# Side-chain changes in a nanobody against a Cupriavidus AraC-family regulator

The site on this AraC-family transcriptional regulator from Cupriavidus mixes nonpolar helical surfaces with both acidic and basic side chains. The chemical problem for the binder, a nanobody (VHH), is to cover the former while accommodating the latter. All structures and binding effects described here are computed predictions, not laboratory measurements.

Target sequence: MAVAMRQIVLDDPAVQSAGLSDPRLARALVALHEAPGEPWDLPRMAARAGMSRSAFAASFRRIVGQPPADYLTDWRLTLAQAQLRLGRPVKSVALELGYANASALSRAFTARMGQSPRQWLEREEGENAGEEAGKLVPADAAAGLLPSPACGRGAGGEGRSV

Starting binder: QVQLQESGGGLVQAGGSLRLSCAASRSLDSNFMLNWYRQPPGMQRELVATILFLDYTEYADSVKGRFTISRDRARNTVYLQMNSLKPEDTGVYYCNAEERQSGTLGYKNYWGQGTQVTVSS

The two are predicted to dock like this:
């Protein structure tokens, strides 16, 4: 746990900010990251930090830069992307990450990603099946130019595509 | 902008081990997720292992327990330790880094050139 707390602080800007500013927020952030499938709400998050709900929400927004619920959603959807890429069924991913069902995950995913999990995966598969995988341009020659079909690599999602 | 270079691929007998390395041209701080993909012969590229934020790791079921992804922050290097290799692990292995874009779940992607791993029976 102590080693994990140091790594978390070093590796996540939100956790780093919380760890430097308020260790109580760091405790809550670690809990959210380690147990994303728990039925979190504002009271439960605040209790984990040992803070009142209003103090927690205000401090979290000030230090982390977004509301606690949005932060948790972003983490859950980051995990969802990884698990979906690994071939896990949408229904299983949804339940593991604390969504009531596949439709609930799909709505949250679409709201934040701009496409459904299936649309997103189809774009990922297109990128991974394309001739570019078998005839890749060297990374240094393609730097800053290669488009991506994934969330950060999709046709509309990759910042390196000019 | 990040440039990635893989090394450590080669020919190895089933049951053997290889360690792949991916050197990055600059520091990969907490805004990056780090991945290894592979492309088996005649198949599409597939995710093998990932380091997400907070060093949270995930693995494809086919490699879980045999492969380990890790990183050395001081050397800007990502590793894939591959043990108990099987012929089905044969393929081109690609290093990939995904840089978080502020205020979105969008990521900028950087890819290496790939390194060939061939596992003979």
């Amino acid at each position: 746990m102590a080693v994990a707390m140091r790594q978390i602080v070093l590796d996540d800007p939100a956790v780093q900010s919380a760890g430097l500013s308020d260790p109580r927020l760091a405790r809550a952030l670690v809990a959210l990251h380690e147990a994303p499938g728990e039925p979190w709400d504002l009271p439960r998050m605040a209790a984990r930090a040992g803070m009142s709900r209003s103090a927690f929400a205000a401090s979290f927004r000030r230090i982390v830069g977004q509301p606690p619920a949005d932060y948790l959603t972003d983490w859950r959807l980051t995990l969802a992307q990884a698990q979906l890429r690994l071939g896990r069924p949408v229904k299983s991913v949804a339940l593991e990450l604390g969504y009531a069902n596949a439709s609930a995950l799909s709505r949250a995913f679409t709201a934040r990603m701009g496409q459904s999990p299936r649309q997103w995966l189809e774009r990922e598969e297109g990128e991974n099946a394309g001739e570019e995988a078998g005839k890749l341009v060297p990374a240094d020659a393609a730097a800053g130019l290669l488009p991506s079909p994934a969330c950060g690599r999709g046709a509309g999602g990759e910042g390196r595509s000019v | 902008q990040v440039q990635l270079q893989e090394s450590g691929g080669g020919l190895v007998q089933a049951g053997g081990s290889l360690r792949l390395s991916c050197a990055a041209s600059r520091s990969l701080d907490s805004n990056f997720m780090l991945n290894w993909y592979r492309q088996p012969p005649g198949m599409q590229r597939e995710l093998v292992a990932t380091i997400l934020f907070l060093d949270y790791t995930e693995y494809a079921d086919s490699v879980k327990g045999r492969f380990t992804i890790s990183r050395d922050r001081a050397r800007n290097t990502v590793y894939l330790q591959m043990n108990s290799l099987k012929p089905e692990d044969t393929g081109v292995y690609y290093c990939n880094a995904e840089e978080r874009q502020s205020g979105t779940l969008g990521y900028k992607n950087y890819w290496g050139q790939g390194t060939q791993v061939t596992v003979s029976s």

Numbering is sequential along each chain and follows no antibody scheme. Initially, the binder's CDR2 loop lies against the target's Trp75, Leu79 and His33, CDR1 meets the target's Asp11, and CDR3 reaches the target's Asp74 and Arg85. Each step applies script-chosen changes to the incumbent, the best binder so far.

## 1. Asp55 to Ser, Glu58 to Tyr

Carrying Asp55 to Ser and Glu58 to Tyr, the modelled complex appears less stable than the incumbent. In CDR2, serine removes a negative charge near the target's Asp11. Tyrosine replaces a salt bridge to the target's Arg88 and a hydrogen bond to its Gln83 with packing on Leu79, Ala82 and Gln83. The binder also shifts, and its Ser30 and Arg45 lose hydrogen bonds to the target's backbone, which may contribute. The starting design stays.

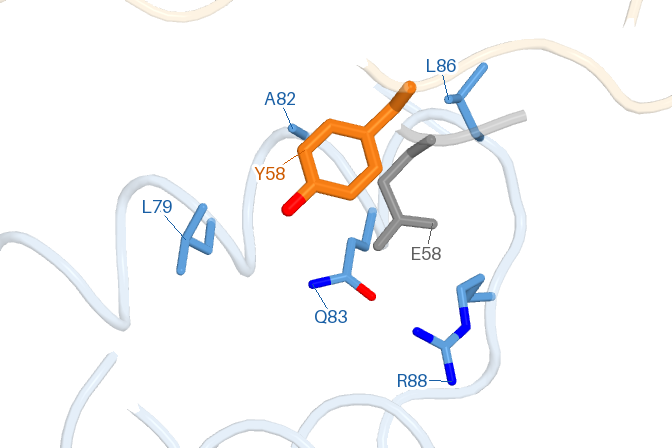
Glu58 to Tyr is shown with the old side chain in gray, the new one in orange, and target residues including Leu79, Gln83 and Arg88 in blue. Only one of the repeated predictions is pictured each time, with dashes for its possible hydrogen bonds; the text goes by what most predictions agree on, which may be fewer bonds.

## 2. Ser30 to Pro, Thr50 to Gly, Arg100 to Lys

Together, Ser30 to Pro, Thr50 to Gly and Arg100 to Lys severely compromise predicted affinity. No reliable binding arrangement emerges, and the changes are dropped. In CDR1, Ser30 hydrogen-bonds to the backbone of the target's Asp11, whereas proline has neither a hydroxyl nor a backbone NH to offer. The other two positions only graze the target, but cannot be cleared of blame.

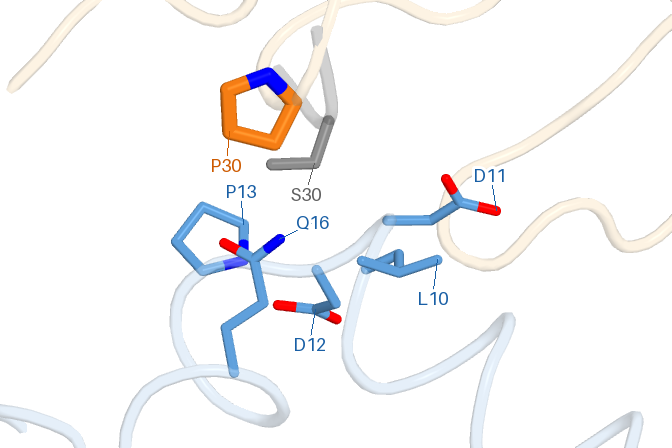
Ser30 to Pro is overlaid on the earlier pose, near the target's Asp11, Asp12 and Pro13.

## 3. Ser30 to Ala, Leu105 to Arg

Once Ser30 to Ala and Leu105 to Arg are introduced, the nanobody is predicted to bind far more weakly. Alanine removes the hydroxyl beside the target's Asp11. Arginine brings charge to a CDR3 position where leucine rests on the target's Asp74, Leu77 and Met113, and may suit that partly nonpolar patch poorly. The new contacts are uncertain, and neither change is kept.

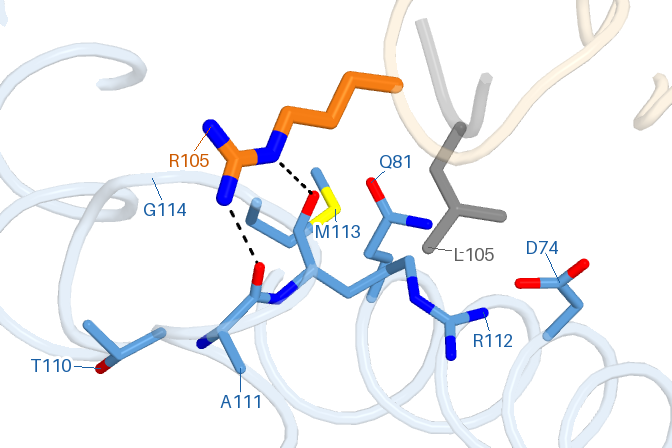
Leu105 to Arg is shown near the target's Asp74, Arg112 and Met113.

## 4. Leu52 to Gln, Leu54 to Asn

The computed affinity of the variant with Leu52 to Gln and Leu54 to Asn comes out far behind the incumbent's. Leu52 covers the target's Leu79 and Ala82, while Leu54 sits against its Ile8, Asp12 and His33. Polar amides are costly to strip of water and probably replace this packing badly. The variant finds no clear placement and is discarded.

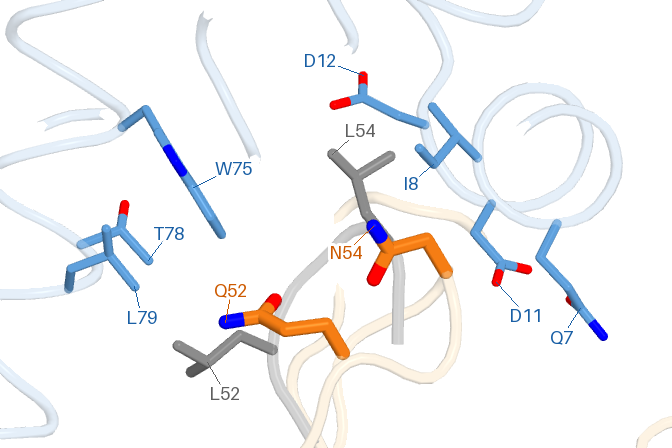
Leu52 to Gln and Leu54 to Asn are overlaid on the earlier pose, near the target's Ile8, Trp75 and Leu79.

## 5. Ser30 to Ile

As far as predicted binding goes, Ser30 to Ile is strongly detrimental. This single change is enough to leave the complex without a dependable pose. A bulky, branched hydrocarbon probably fits poorly where the small serine approaches the target's Asp11 and Asp12. Serine is retained.

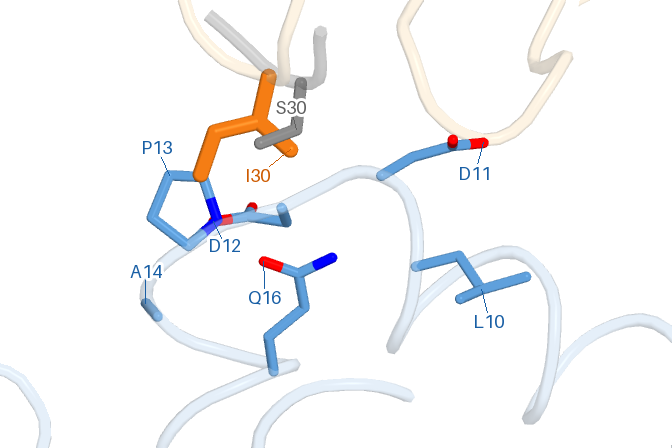
Ser30 to Ile is overlaid on the earlier pose, beside the target's Asp11, Asp12 and Pro13.

## 6. Phe53 to Gln, Leu54 to Asp, Asn109 to Leu

Applied to this binder, Phe53 to Gln, Leu54 to Asp and Asn109 to Leu are predicted to be highly detrimental. Phe53 packs on the target's Trp75 and Thr78, while Asn109 has only a glancing contact. Aspartate at 54 would exchange nonpolar packing for a negative charge beside the target's Asp12, a plausible liability. No trustworthy pose is available to check this, and the set is dropped.

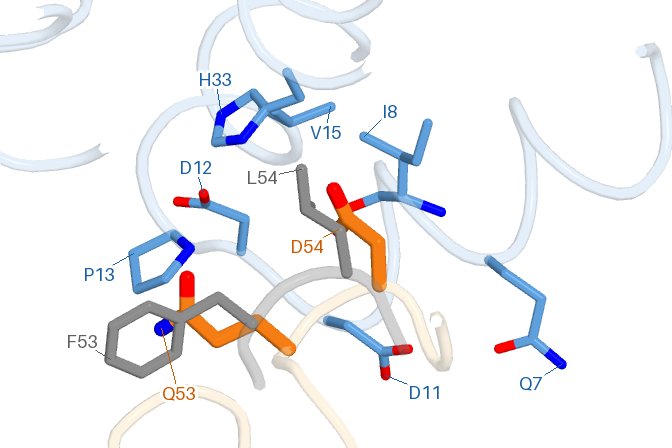
Phe53 to Gln and Leu54 to Asp are overlaid on the earlier pose, near the target's Ile8, Asp12 and His33.

## 7. Asn109 to Ser

Carrying Asn109 to Ser, the modelled complex appears more stable, and this variant becomes the incumbent. In CDR3, the asparagine merely brushes the target's Arg160, and serine has no lasting partner. The binder shifts so that its Asp55 and Tyr56 reach the target's Ile8 and Met5, respectively, while its Ser30 releases Asp11. Local contacts do not explain the gain, which may be indirect.

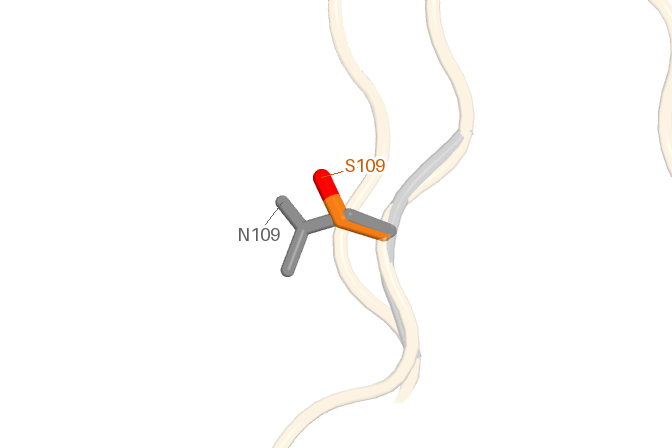
Asn109 to Ser is shown with the old binder overlaid on the new pose and no target residue close enough to draw.

## 8. Phe53 to Tyr, Leu54 to Trp

The pairing of Phe53 to Tyr and Leu54 to Trp sharply compromises predicted affinity. In the incumbent, Phe53 touches the target's Thr78, and Leu54 fits against its Val9, Asp12 and His33. Both replacements are larger, and tryptophan in particular may overfill the space. No convincing complex forms in the prediction, so neither is kept.

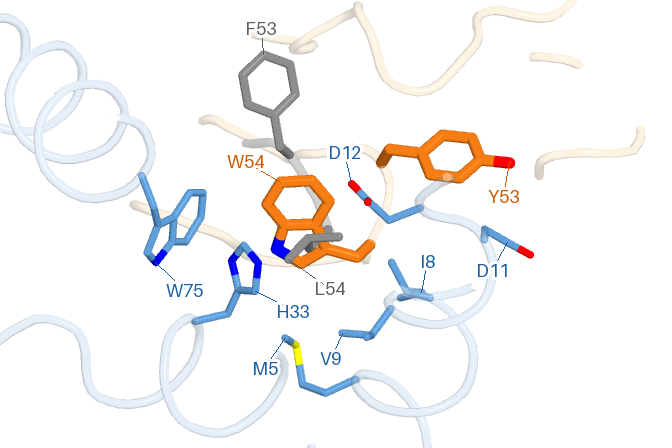
Phe53 to Tyr and Leu54 to Trp are overlaid on the earlier pose, near the target's Val9, His33 and Trp75.

## 9. Phe53 to Arg, Gly106 to Arg

Once Phe53 to Arg and Gly106 to Arg are introduced, the nanobody becomes a tighter binder in the prediction. Position 53 trades packing on the target's Thr78 for a salt bridge to its Asp12 and packing on its Trp75. Position 106 has no persistent partner before or after. As the binder moves, its Arg100 pairs with the target's Asp74, and its Tyr56 leaves the target's Met5 and His33 for Leu79. Better charge pairing may help, though neither change can be credited alone. Both are carried forward.

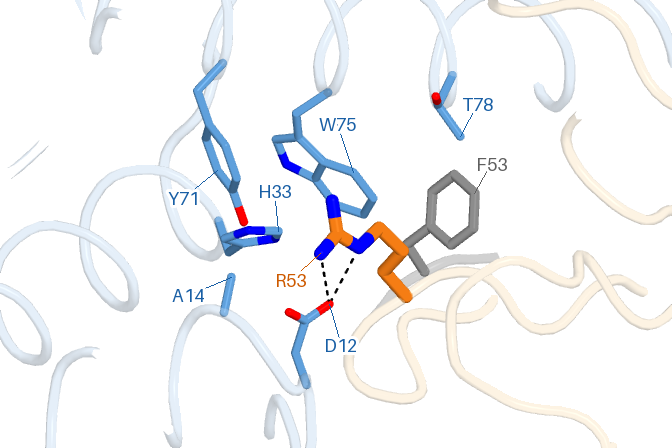
Phe53 to Arg is shown near the target's Asp12, Trp75 and Thr78.

## 10. Ser30 to Gly, Arg53 to Asp, Glu58 to Gly

The computed affinity of the variant with Ser30 to Gly, Arg53 to Asp and Glu58 to Gly comes out about even with the incumbent's. Positions 53 and 58 lose their salt bridges to the target's Asp12 and Arg88, respectively, so neither bridge seems essential. Position 30, now only lightly engaged, accepts a smaller residue. The binder's Met33 gains packing on the target's Gln81, but the contacts do not fully explain the tolerance. The incumbent stands.

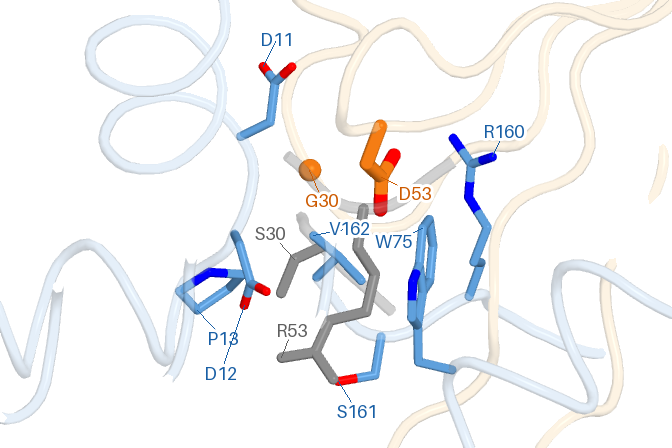
Ser30 to Gly and Arg53 to Asp are shown near the target's Asp11, Asp12 and Trp75.

## 11. Glu98 to Asn

As far as predicted binding goes, Glu98 to Asn is severely detrimental. The CDR3 glutamate forms a salt bridge with the target's Arg85, which the shorter, neutral asparagine cannot reproduce. The binder's placement becomes uncertain after this change alone, suggesting that the charge pair is an anchor. Glutamate stays.

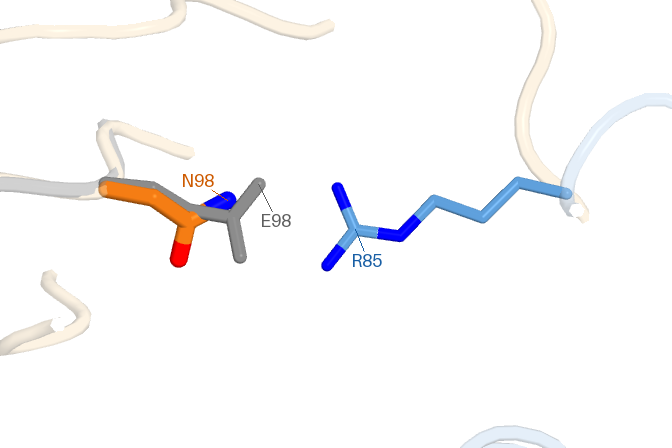
Glu98 to Asn is overlaid on the earlier pose, beside the target's Arg85.

## 12. Glu98 to Gln, Arg100 to Leu

Applied to this binder, Glu98 to Gln and Arg100 to Leu are predicted to weaken binding greatly. Glutamine still reaches the target's Arg85, but through a hydrogen bond instead of a salt bridge. Leucine gives up the salt bridge to the target's Asp74 and finds no regular partner. Removing the positive charge near the target's Arg112 apparently does not compensate, and both changes are dropped.

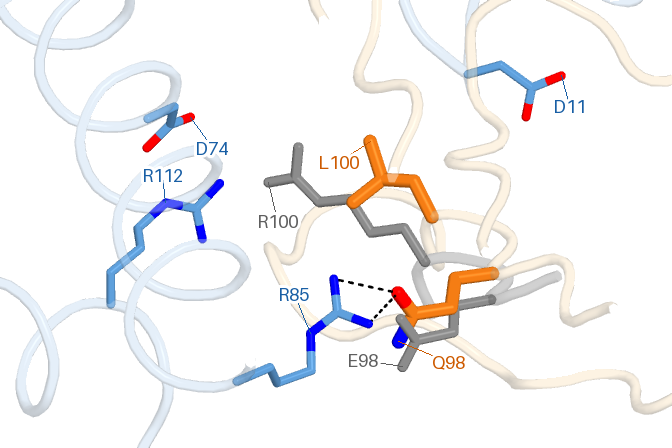
Glu98 to Gln and Arg100 to Leu are shown with the target's Asp74, Arg85 and Arg112.

## 13. Leu52 to Tyr, Tyr56 to Pro, Leu105 to Glu

Carrying Leu52 to Tyr, Tyr56 to Pro and Leu105 to Glu, the modelled complex appears much less stable. Leu52 and Tyr56 both lie on the target's Trp75 and Leu79, where a larger residue at 52 might crowd the interface and proline might distort CDR2. Glutamate at 105 would put a negative charge near the target's Asp74. With no well-defined pose, the causes remain unresolved, and the incumbent stays.

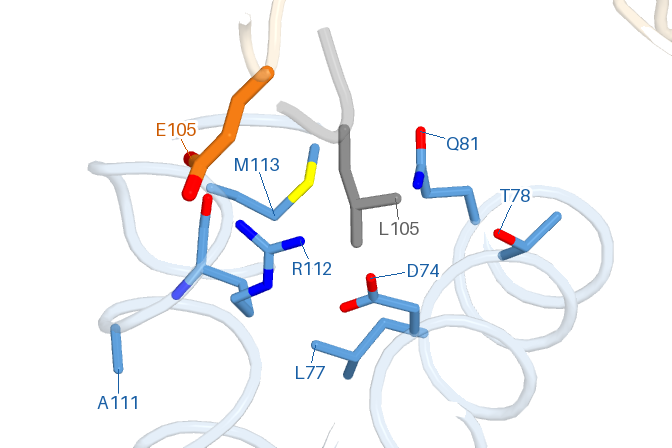
Leu105 to Glu is overlaid on the earlier pose, near the target's Asp74, Leu77 and Met113.

## 14. Thr50 to Ser, Arg100 to Ile, Thr104 to Ser

Jointly, Thr50 to Ser, Arg100 to Ile and Thr104 to Ser heavily compromise predicted affinity. The variant lacks a credible pose and is set aside. Both threonines are at the margin of the interface, so losing Arg100's salt bridge to the target's Asp74 is the likeliest explanation, although it is not isolated.

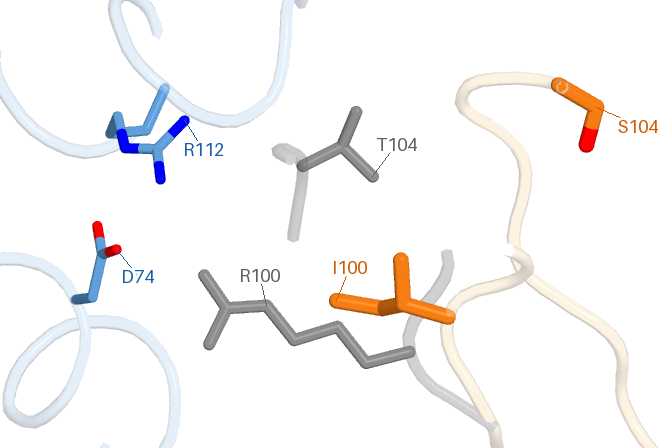
Arg100 to Ile and Thr104 to Ser are overlaid on the earlier pose, near the target's Asp74 and Arg112.

## 15. Leu54 to Ile

Once Leu54 to Ile is introduced, the nanobody is predicted to bind neither more tightly nor more weakly. Isoleucine keeps contact with the target's Val9 and His33 and exchanges Ile8, Asp12 and Val15 for Trp75. The shifted binder loses bonds to the target's Arg88 but gains hydrogen bonds to its Gln83 and Thr78. A similarly sized aliphatic residue seems sufficient here. Leucine is retained.

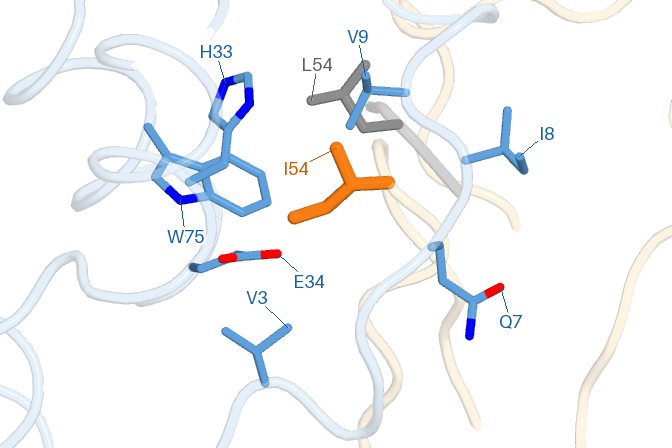
Leu54 to Ile is shown near the target's Val9, His33 and Trp75.

## 16. Leu52 to Phe, Leu105 to Asn

The computed affinity of the variant with Leu52 to Phe and Leu105 to Asn falls far behind the incumbent's. Phenylalanine is hydrophobic, but its rigid ring may not fit where leucine meets the target's Trp75, Thr78, Leu79 and Ala82. Asparagine would offer less nonpolar surface to the target's Leu77 and Met113. The pose is too doubtful to distinguish these possibilities, and both leucines stay.

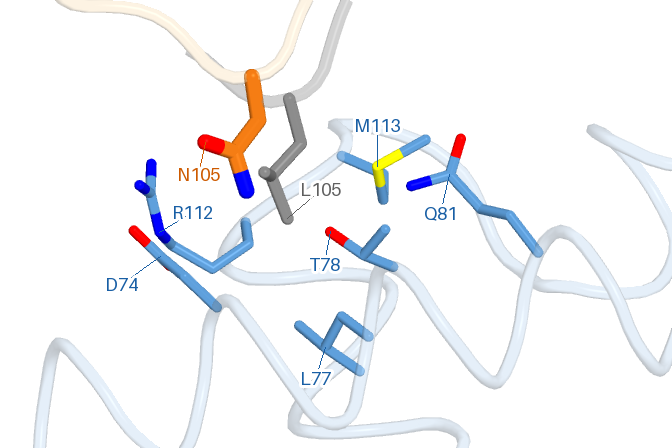
Leu105 to Asn is overlaid on the earlier pose, near the target's Asp74, Leu77 and Met113.

## 17. Thr50 to Ser, Glu98 to Asn

As far as predicted binding goes, combining Thr50 to Ser with Glu98 to Asn is strongly detrimental. As in step 11, the charged partner for the target's Arg85 is removed and no secure pose results. Trimming position 50, which only skims the target's Ala82, provides no rescue. The incumbent is unchanged.

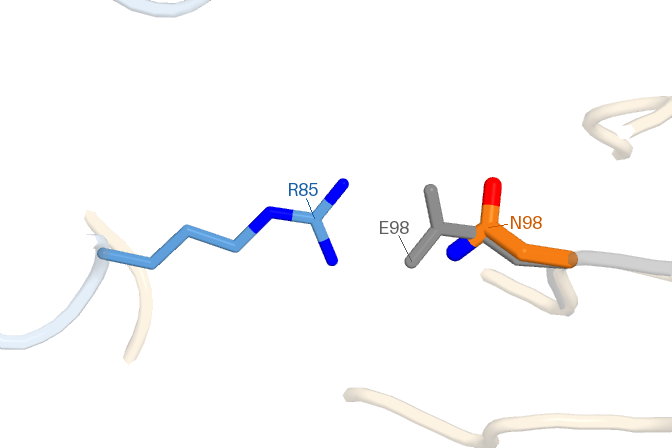
Glu98 to Asn is overlaid on the earlier pose, with the target's Arg85.

## 18. Arg53 to Lys, Tyr56 to Arg, Glu58 to Leu

Applied to this binder, Arg53 to Lys, Tyr56 to Arg and Glu58 to Leu are predicted to be beneficial. Lysine gives up the salt bridge to the target's Asp12 and packs on its His33 and Trp75. Arginine preserves tyrosine's packing on the target's Trp75 and Leu79 and adds a hydrogen bond to the His33 backbone. Leucine abandons glutamate's bonds to the target's Gln83 and Arg88 for light contact. Long side chains with polar tips may suit the surface around Trp75, but the credit belongs to the set, and all three are kept.

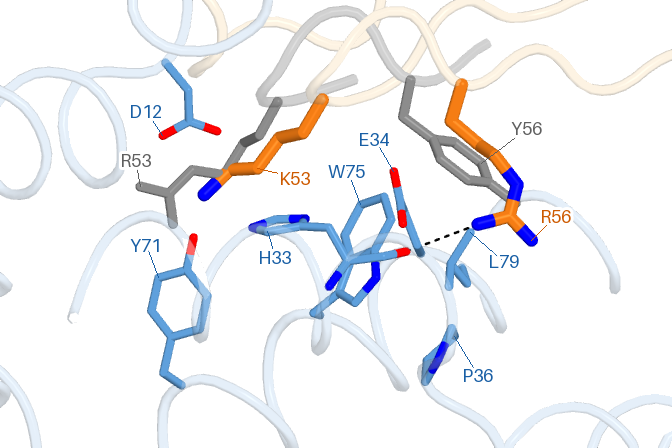
Arg53 to Lys and Tyr56 to Arg are shown near the target's His33, Trp75 and Leu79.

## The resulting design

The best design is that of step 18, with a confidently modelled interface and much stronger predicted binding than the start. It carries Phe53 to Lys, Tyr56 to Arg, Glu58 to Leu, Gly106 to Arg and Asn109 to Ser.

Final binder: QVQLQESGGGLVQAGGSLRLSCAASRSLDSNFMLNWYRQPPGMQRELVATILKLDRTLYADSVKGRFTISRDRARNTVYLQMNSLKPEDTGVYYCNAEERQSGTLRYKSYWGQGTQVTVSS

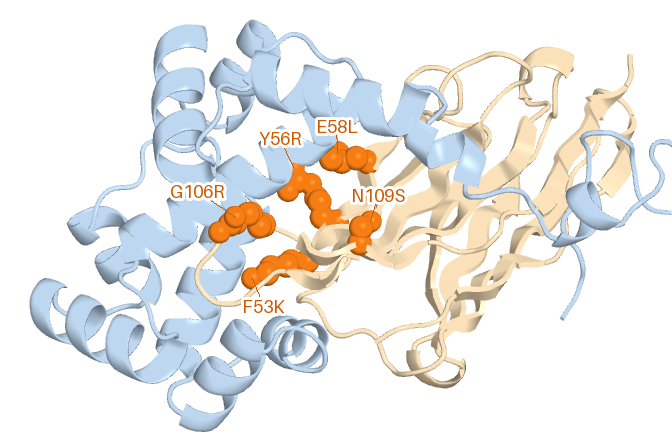
The final complex is shown with the target in pale blue, the binder in pale orange, and side chains that differ from the start as orange spheres.

## What the predictions favor

The predictions favor medium-sized aliphatic side chains at three binder positions: Leu52 on the target's Trp75 and Leu79, leucine or isoleucine at 54 by its His33, and Leu105 on its Leu77 and Met113. Variants with polar, charged or aromatic replacements there all fare badly, though each also carries other changes.

Among charges, the clearest preference is for the binder's Glu98 opposite the target's Arg85. Its Arg100 opposite the target's Asp74 is supported less directly. Binder positions 53 and 58 are more permissive, and their salt bridges appear dispensable. The best combination places lysine at 53 and arginine at 56 against the target's Trp75, with leucine at 58. Framework contacts, including the binder's Arg45 with the target's Asn128 and its Asp61 with the target's Arg88, are present but untested.

Binder position 30, which again hydrogen-bonds to the target's Asp11 in the final model, favors serine and tolerates glycine in one combination. The predictions argue against adding bulk there, neutralizing Glu98, or disturbing the size and nonpolar character of the three leucines.